Target, a polymerase beta nucleotidyltransferase domain-containing protein from the Terrabacteria group: MKNIETIALEVINEYPIKRAAFFGSAARGDMTATSDIDMLVEFLPDTRGILFFSLQIDLEEAFNRTVDLITFDALQHEAKEQFKKNVRQDVRIIYEREN
Starting binder, a 90-residue minibinder and the first parent sequence: SAEEAEDEDFIAERLKRLLKRAGPKERRKIILQVLKNMIRILQFQGIDPDDPEFIKFLVKMLDVMMEAAKDDPEVRKKVEEVKKIVEELA

In silico complex, binder last:
Amino acid sequence: MKNIETIALEVINEYPIKRAAFFGSAARGDMTATSDIDMLVEFLPDTRGILFFSLQIDLEEAFNRTVDLITFDALQHEAKEQFKKNVRQDVRIIYEREN
Amino acid sequence: SAEEAEDEDFIAERLKRLLKRAGPKERRKIILQVLKNMIRILQFQGIDPDDPEFIKFLVKMLDVMMEAAKDDPEVRKKVEEVKKIVEELA
Repeated sequence: MKNIETIALEVINEYPIKRAAFFGSAARGDMTATSDIDMLVEFLPDTRGILFFSLQIDLEEAFNRTVDLITFDALQHEAKEQFKKNVRQDVRIIYEREN
Repeated sequence: SAEEAEDEDFIAERLKRLLKRAGPKERRKIILQVLKNMIRILQFQGIDPDDPEFIKFLVKMLDVMMEAAKDDPEVRKKVEEVKKIVEELA
């Protein structure tokens, strides 16, 4: 049986990702059978924006569940401070590229 | 493959297949999340506003979602709202 981290890493390996993380219930390990999978990603510099949507679709197909995918950059610029605090409170890095 | 991941038509076809196999509740969630992320990217992630390829891609995705939402008036209305925003940038 594959866990969600293994599934995510198999998909992410096909993309120019600098780092990826779970947040929310996925990071805490308290997901239900119907929970969305909450993820943060950072692409390598100069990555085309279309790859974000390609990644979201691949993740949703691989998990067979809805994925709430946000970039670390979008989170940094989020105006709602409580939302930023809540997300950052439960972040678990699952992948980080050395360069 | 990485080449297919960057192909705008291939990405749009994958979204179409994902939405077709989804139940109504899941389809609604997927569409709303994609729309939310389109707005985030346009507002906050520094996408070059003069990139016609990216805008054309977004329109393709919106057209796929418009068809998928044909039987869900609330979702269809939201897709139409975002489509108007994207088309004004083109």

Every structure and every binding outcome below is computed from predicted models; nothing here has been measured.

Trial 1: R21V and F54L

Two mutations go in together. R21, on binder helix 2, loosely approaches the target's E60, E61 and N64. F54, on binder helix 4, lies against the target's G49, I50 and F53.

The R21V, F54L variant is predicted to engage the target less strongly than the parent sequence does, so the parent stays.

V21 has no steady contact with the target, and L54 only grazes G49 and I50, with F53 out of reach. The binder's R14 swaps a hydrogen bond to the target's S54 for a salt bridge with its E61. Leucine is smaller than phenylalanine and has no ring, which may explain the thinner contact at 54, but the two mutations can't be separated.

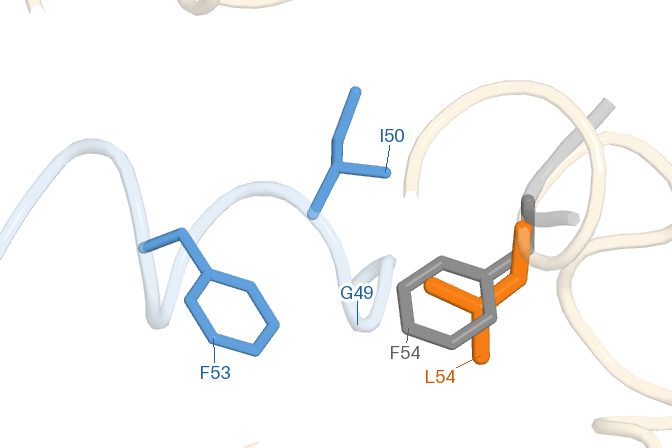
Close-up of F54L, with the old side chain gray, the new one orange, and target residues G49, I50 and F53 blue. In every panel, a dashed line is a polar contact in that particular model; the text goes by what most predictions agree on, which may be fewer bonds.

Trial 2: E8D and N37Q

E8, in a binder loop, forms a salt bridge with the target's R48 and touches I50. N37, in the middle of binder helix 3, rests on the target's F52, and its side chain hydrogen-bonds to Q56 and to the backbone of L69.

The binder is altered by E8D and N37Q, and its grip on the target is predicted to be much looser. The parent sequence is kept.

D8 now makes only slight contact with R48 and I50. Aspartate carries the same charge on a shorter side chain, so it may fall short of R48. Q37 keeps all the contacts listed for N37, so they don't show whether it shares the blame.

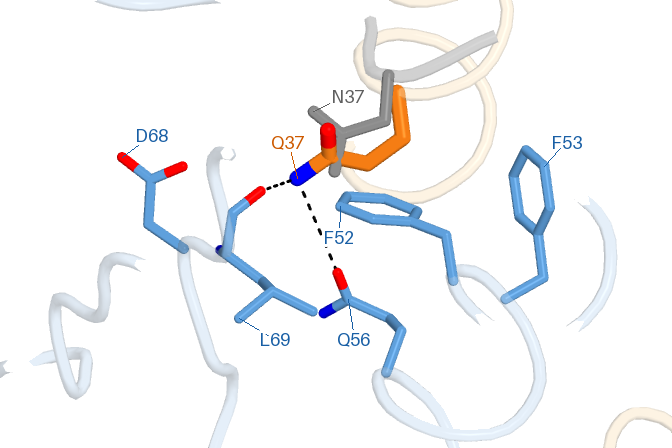
Close-up of N37Q, with target residues F52, F53, Q56, D68 and L69.

Trial 3: E26M

This is a single mutation. E26, on binder helix 3, only brushes the target's N64 and T66.

In the E26M variant, recognition of the target is predicted to be better. The variant becomes the new parent sequence.

M26 settles against the target's N64 and R65. Nearby, the binder's Q33 trades its hydrogen bond to the target's D68 for one to D36. The likely reason is that methionine's long, flexible, nonpolar side chain covers this stretch of loop better than a glutamate that had little to hold.

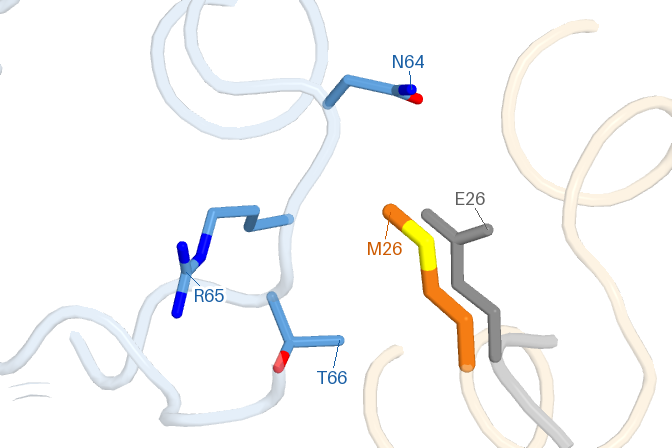
Close-up of E26M, with target residues N64, R65 and T66.

Trial 4: N37A and F54Y

N37 again touches the target's F52 and hydrogen-bonds to Q56 and the backbone of L69. F54 sits against the target's G49 and I50.

In terms of binding the target, N37A with F54Y presumably leaves the binder about on par with the parent sequence, which is retained.

A37 keeps F52 but loses both hydrogen bonds. Y54 still covers G49 and I50. Elsewhere, two salt bridges appear, from the binder's R21 to the target's E61 and from its K36 to D68, while M26 leaves R65 and I30 leaves E60. The new charge pairs may offset the lost hydrogen bonds.

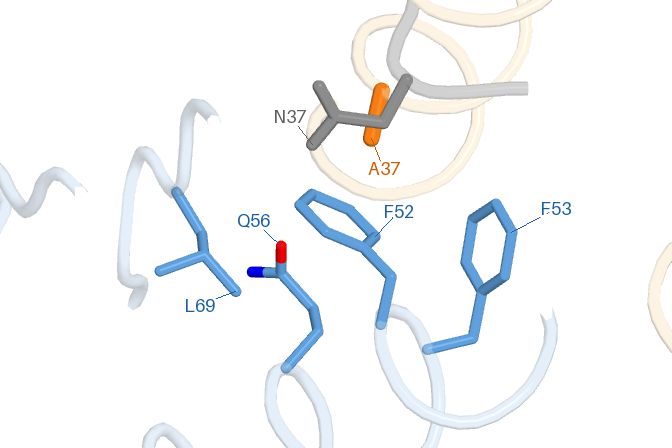
Close-up of N37A, with target residues F52, F53, Q56 and L69.

Trial 5: N37I

Here position 37 changes alone. The parent's N37 makes the same contacts as before: F52, Q56 and the backbone of L69 on the target.

The N37I variant is predicted to engage the target less strongly than the parent sequence, which stays in place.

I37 lies against the target's F52, F53 and Q56, but its nonpolar side chain can't hydrogen-bond. The binder also loses contacts from Q33 to D36, F44 to H77 and F54 to G49. Missing hydrogen bonds can't be the whole story, since N37A also gives them up in a variant that holds level. Isoleucine's extra bulk may be the larger problem.

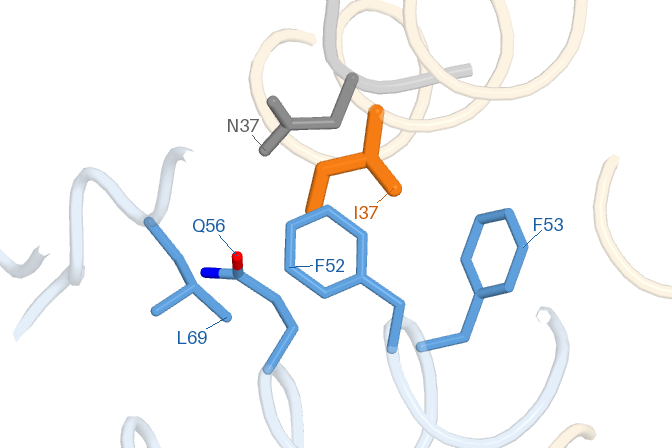
Close-up of N37I, with target residues F52, F53, Q56 and L69.

Trial 6: I11V and I41Y

I11, on binder helix 2, touches the target's I50 and S54. I41, on binder helix 3, rests against the target's F52 and F53.

The binder is altered by I11V and I41Y, and its grip on the target is predicted to tighten. This variant becomes the parent sequence.

V11 and Y41 keep the same target neighbors as the residues they replace. The gains lie elsewhere: the binder's R21 pairs with the target's E61, K36 pairs with D68, and Q33 reaches V67. Some contacts go, including Q33 to D36 and V34 to F53. Opposite charges meeting at E61 and D68 may help, though which mutation matters more is unknown.

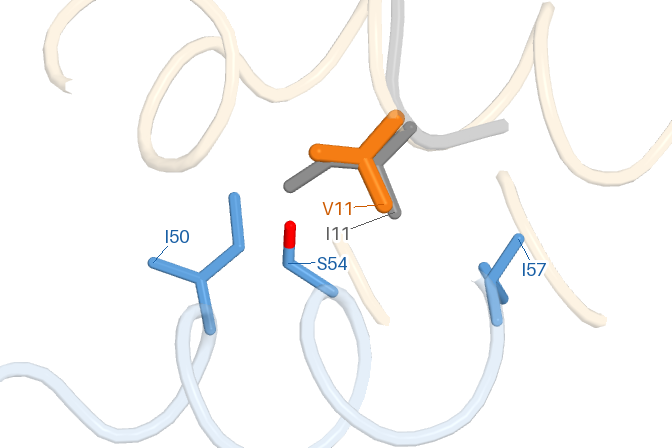
Close-up of I11V, with target residues I50, S54 and I57.

Trial 7: Q33H and F54Y

Q33, on binder helix 3, lies over the target's V67 and D68. F54 now touches the target's G49, I50 and F53.

In the Q33H, F54Y variant, recognition of the target is predicted to be poorer, and the parent sequence carries on.

H33 hydrogen-bonds to the target's D36 and stays near D68, but leaves V67. Y54 keeps only G49. The binder's K36 loses its salt bridge with D68, and Y41 loses F53, while L18, I30 and V34 pick up contacts with I57, E60 and F53. The lost charge pair may contribute. F54Y sits in a variant that holds level in trial 4, so it can't simply be blamed here.

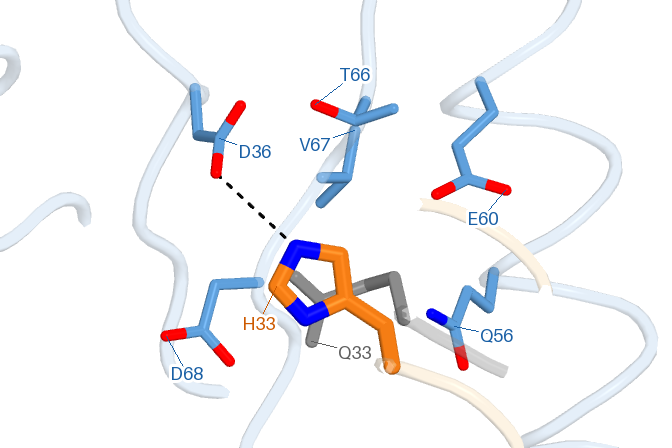
Close-up of Q33H, with target residues D36, Q56, E60, T66, V67 and D68.

Trial 8: I47L and F57V

I47, in a binder loop, has no steady contact with the target. F57, on binder helix 4, sits against the target's I50 and F53.

In terms of binding the target, I47L with F57V presumably makes the binder superior to the parent sequence, and the variant replaces it.

L47 still has no steady contact, and the smaller V57 keeps I50 but not F53. The start of the binder chain moves: S1 meets the target's E14, and its backbone hydrogen-bonds to Y15 and D58. In exchange, A5 leaves Y15 and S54, and E6 loses a backbone hydrogen bond to R48. The new contacts at S1 may outweigh those losses, but how either mutation leads to them isn't clear.

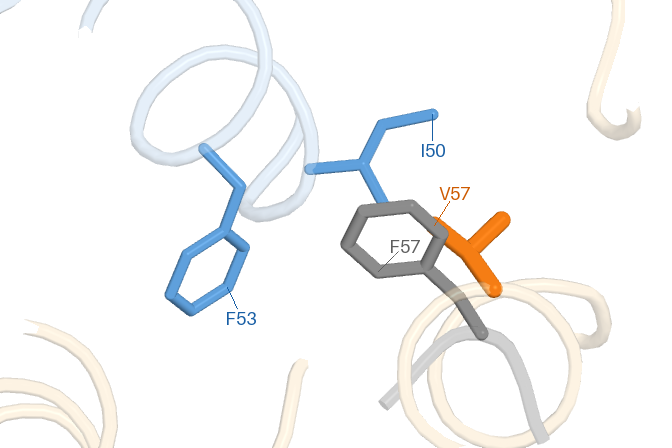
Close-up of F57V, with target residues I50 and F53.

Trial 9: Q33N and M61I

Q33 now covers the target's T66, V67 and D68. M61, on binder helix 4, rests on the target's F53.

The Q33N, M61I variant is predicted to engage the target less strongly than the parent sequence does, so the parent remains.

N33 hydrogen-bonds to the target's E60 and to the backbone of V67 and keeps T66, but loses D68. I61 still meets F53. The binder's S1 gives up its contacts with E14, Y15 and D58, and A5 and E6 return to Y15, S54 and R48. Asparagine's shorter side chain may cover less of the strand, though M61I could also contribute.

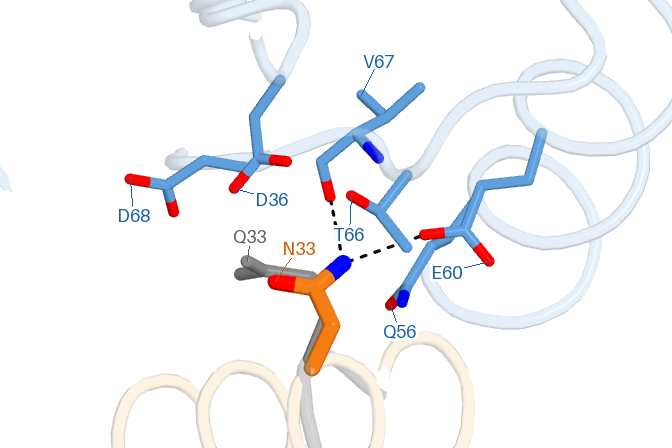
Close-up of Q33N, with target residues D36, Q56, E60, T66, V67 and D68.

Trial 10: E6G and L15W

E6, on binder helix 1, forms a salt bridge with the target's R48. L15, on binder helix 2, touches the target's I57.

The binder is altered by E6G and L15W, and its grip on the target is predicted to loosen. The parent sequence is unchanged.

G6 reaches R48 only through a backbone hydrogen bond, and W15 still touches I57. S1 again loses its target contacts, while A5 regains Y15 and S54. Glycine has no charged side chain to pair with R48, which is a plausible cost, but L15W isn't ruled out.

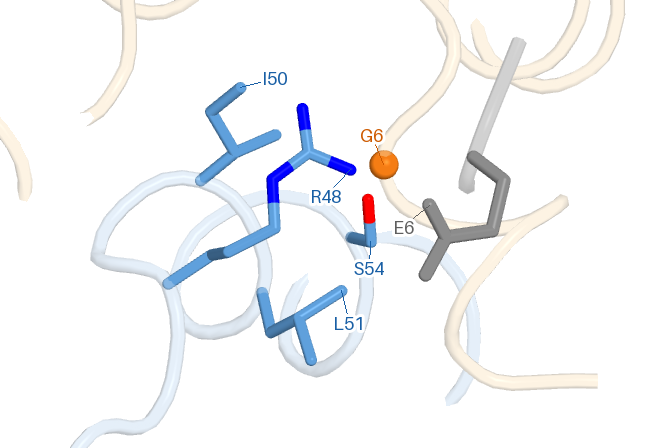
Close-up of E6G, with target residues R48, I50, L51 and S54.

Trial 11: I30A and E53D

I30, on binder helix 3, lightly touches the target's E60 and T66. E53, on binder helix 4, is just as loosely placed near R48.

In the I30A, E53D variant, recognition of the target is predicted to be about as good as before, and the parent sequence is kept.

A30 keeps its light touch, D53 has no steady contact, and the binder's M26 gains T66. Both original residues do little at the interface, so trimming them probably costs little.

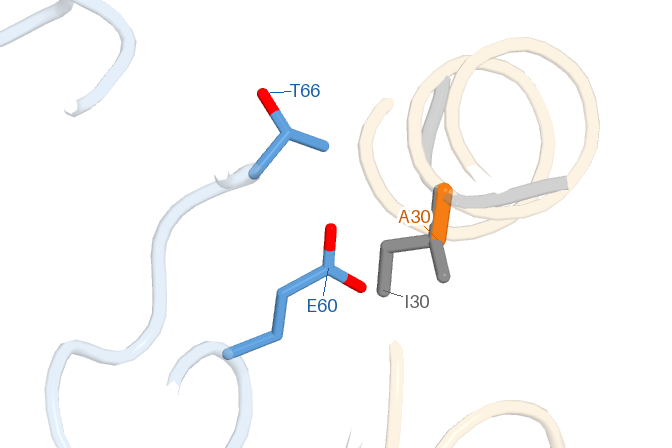
Close-up of I30A, with target residues E60 and T66.

Trial 12: L18E and F44T

L18, on binder helix 2, lies against the target's E61. F44, on binder helix 3, covers the target's A74, H77 and E78.

In terms of binding the target, L18E with F44T presumably makes the binder far inferior to the parent sequence, which stays.

The model no longer places this variant reliably on the target, so no new contacts can be read. L18E sets a negative charge near the negative E61, and F44T removes a large aromatic surface. Either could hurt, and the pair can't be split.

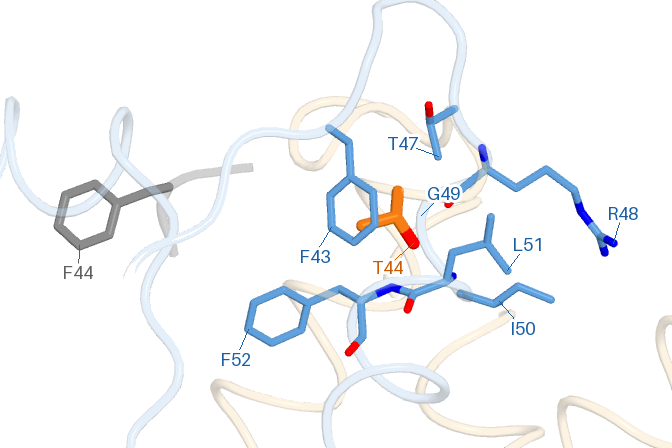
Close-up of F44T, with the variant laid onto the earlier design's pose and target residues F43, T47, R48, G49, I50, L51 and F52.

Trial 13: M38F

M38, on binder helix 3, rests against the target's F53. It changes alone.

The M38F variant is predicted to engage the target far less strongly than the parent sequence, and the parent is retained.

F38 still meets F53, and the binder's E6 gains L51. At the chain start, S1 loses its backbone hydrogen bonds to Y15 and D58, and A2 loses one to E14. A stiff aromatic ring may fit this spot less easily than flexible methionine.

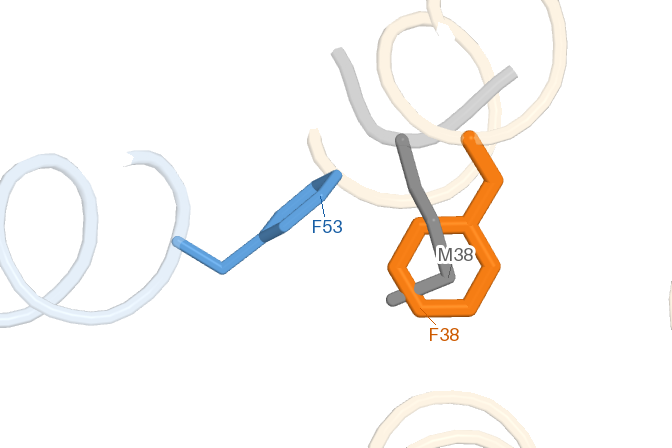
Close-up of M38F, with target residue F53.

Trial 14: M38V and E53L

M38 holds the same place against the target's F53, and E53 makes its light contact with R48.

The binder is altered by M38V and E53L, and its grip on the target is predicted to stay about as it was. The parent sequence stands.

V38 keeps F53, L53 still only skims R48, and S1 loses E14. A small nonpolar side chain seems to be accepted at 38.

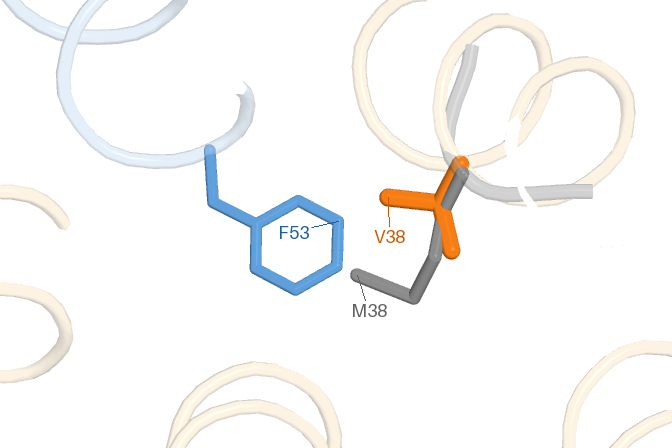
Close-up of M38V, with target residue F53.

Trial 15: N37Q

This mutation now stands alone. In the current parent, N37 touches the target's F52, Q56 and L69, and its side chain hydrogen-bonds to Q56 and to the backbones of V67 and L69.

In the N37Q variant, recognition of the target is predicted to be much poorer, and the parent sequence is kept.

Q37 keeps F52 and the hydrogen bonds to Q56 and L69, but loses the one to V67. S1 lets go of E14, Y15 and D58. Glutamine has the same chemistry on a longer side chain, so the extra length may be what this site resists.

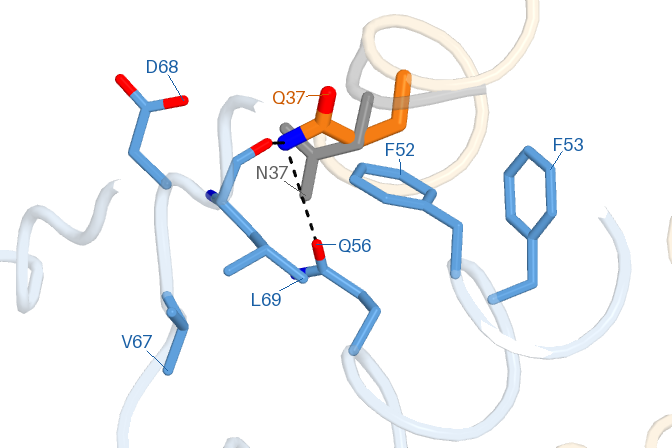
Close-up of N37Q, with target residues F52, F53, Q56, V67, D68 and L69.

Trial 16: V34T and F44H

V34, on binder helix 3, touches the target's Q56. F44 covers A74, H77 and E78.

In terms of binding the target, V34T with F44H presumably leaves the binder about on par with the parent sequence, which isn't replaced.

T34 hydrogen-bonds to Q56, while H44 keeps only A74. The binder's M26 leaves R65 and N37 leaves F52. The new polar contact may offset some of these losses.

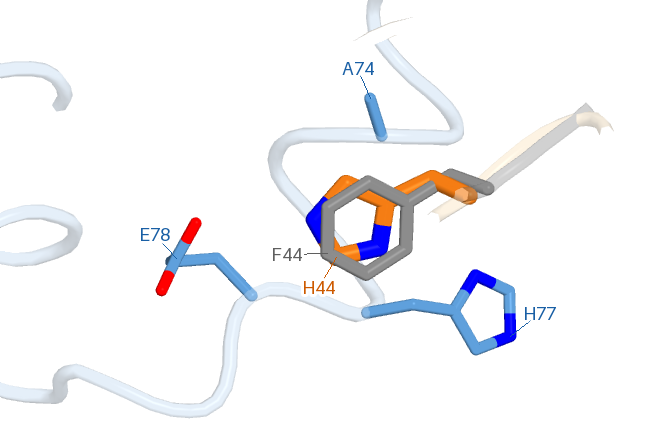
Close-up of F44H, with target residues A74, H77 and E78.

The final design

The best design is the variant from trial 8, which carries E26M, I11V, I41Y, I47L and F57V. It is predicted to bind far more strongly than the starting binder.

Final binder: SAEEAEDEDFVAERLKRLLKRAGPKMRRKIILQVLKNMIRYLQFQGLDPDDPEFIKVLVKMLDVMMEAAKDDPEVRKKVEEVKKIVEELA

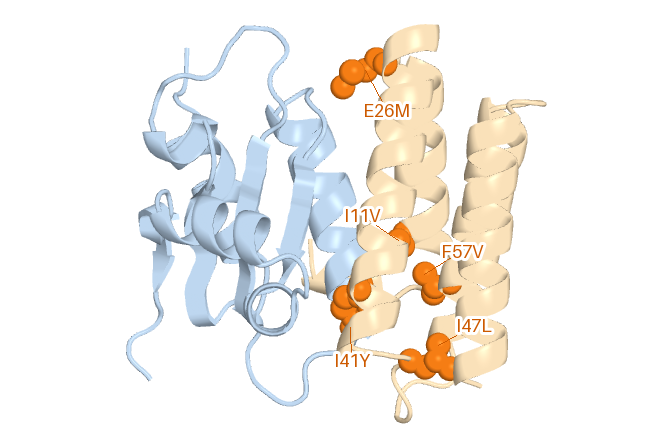
The whole final complex, with the target pale blue, the binder pale orange, and the side chains that differ from the start as orange spheres.

What this target wants from a binder

The predictions favor a binder whose helix 3 runs along the target's F52, F53 and Q56 and its 66–70 strand. Position 37 is the most closely tested. Asparagine suits it, glutamine and isoleucine do worse, and alanine holds level alongside F54Y, so avoid longer or bulkier side chains there.

Around the target's F53, the predictions favor nonpolar side chains. At 38, methionine works, valine seems tolerated, and phenylalanine is best avoided. Tyrosine at 41 belongs to an improved pair. Phenylalanine at 54 is a sound default, since leucine appears only in a weaker pair and tyrosine gives mixed results.

At the target's N64 and R65, methionine at 26 is favored over glutamate, the clearest single gain. Keep glutamine at 33, where histidine and asparagine both appear in weaker pairs. At 44, keep an aromatic residue: histidine holds level in its pair, while threonine belongs to one that fails badly.

Charge should complement the target: basic residues facing D36, D58, E61 and D68, and acidic ones facing R48. Avoid placing a negative charge near E61, though that warning rests on a paired trial.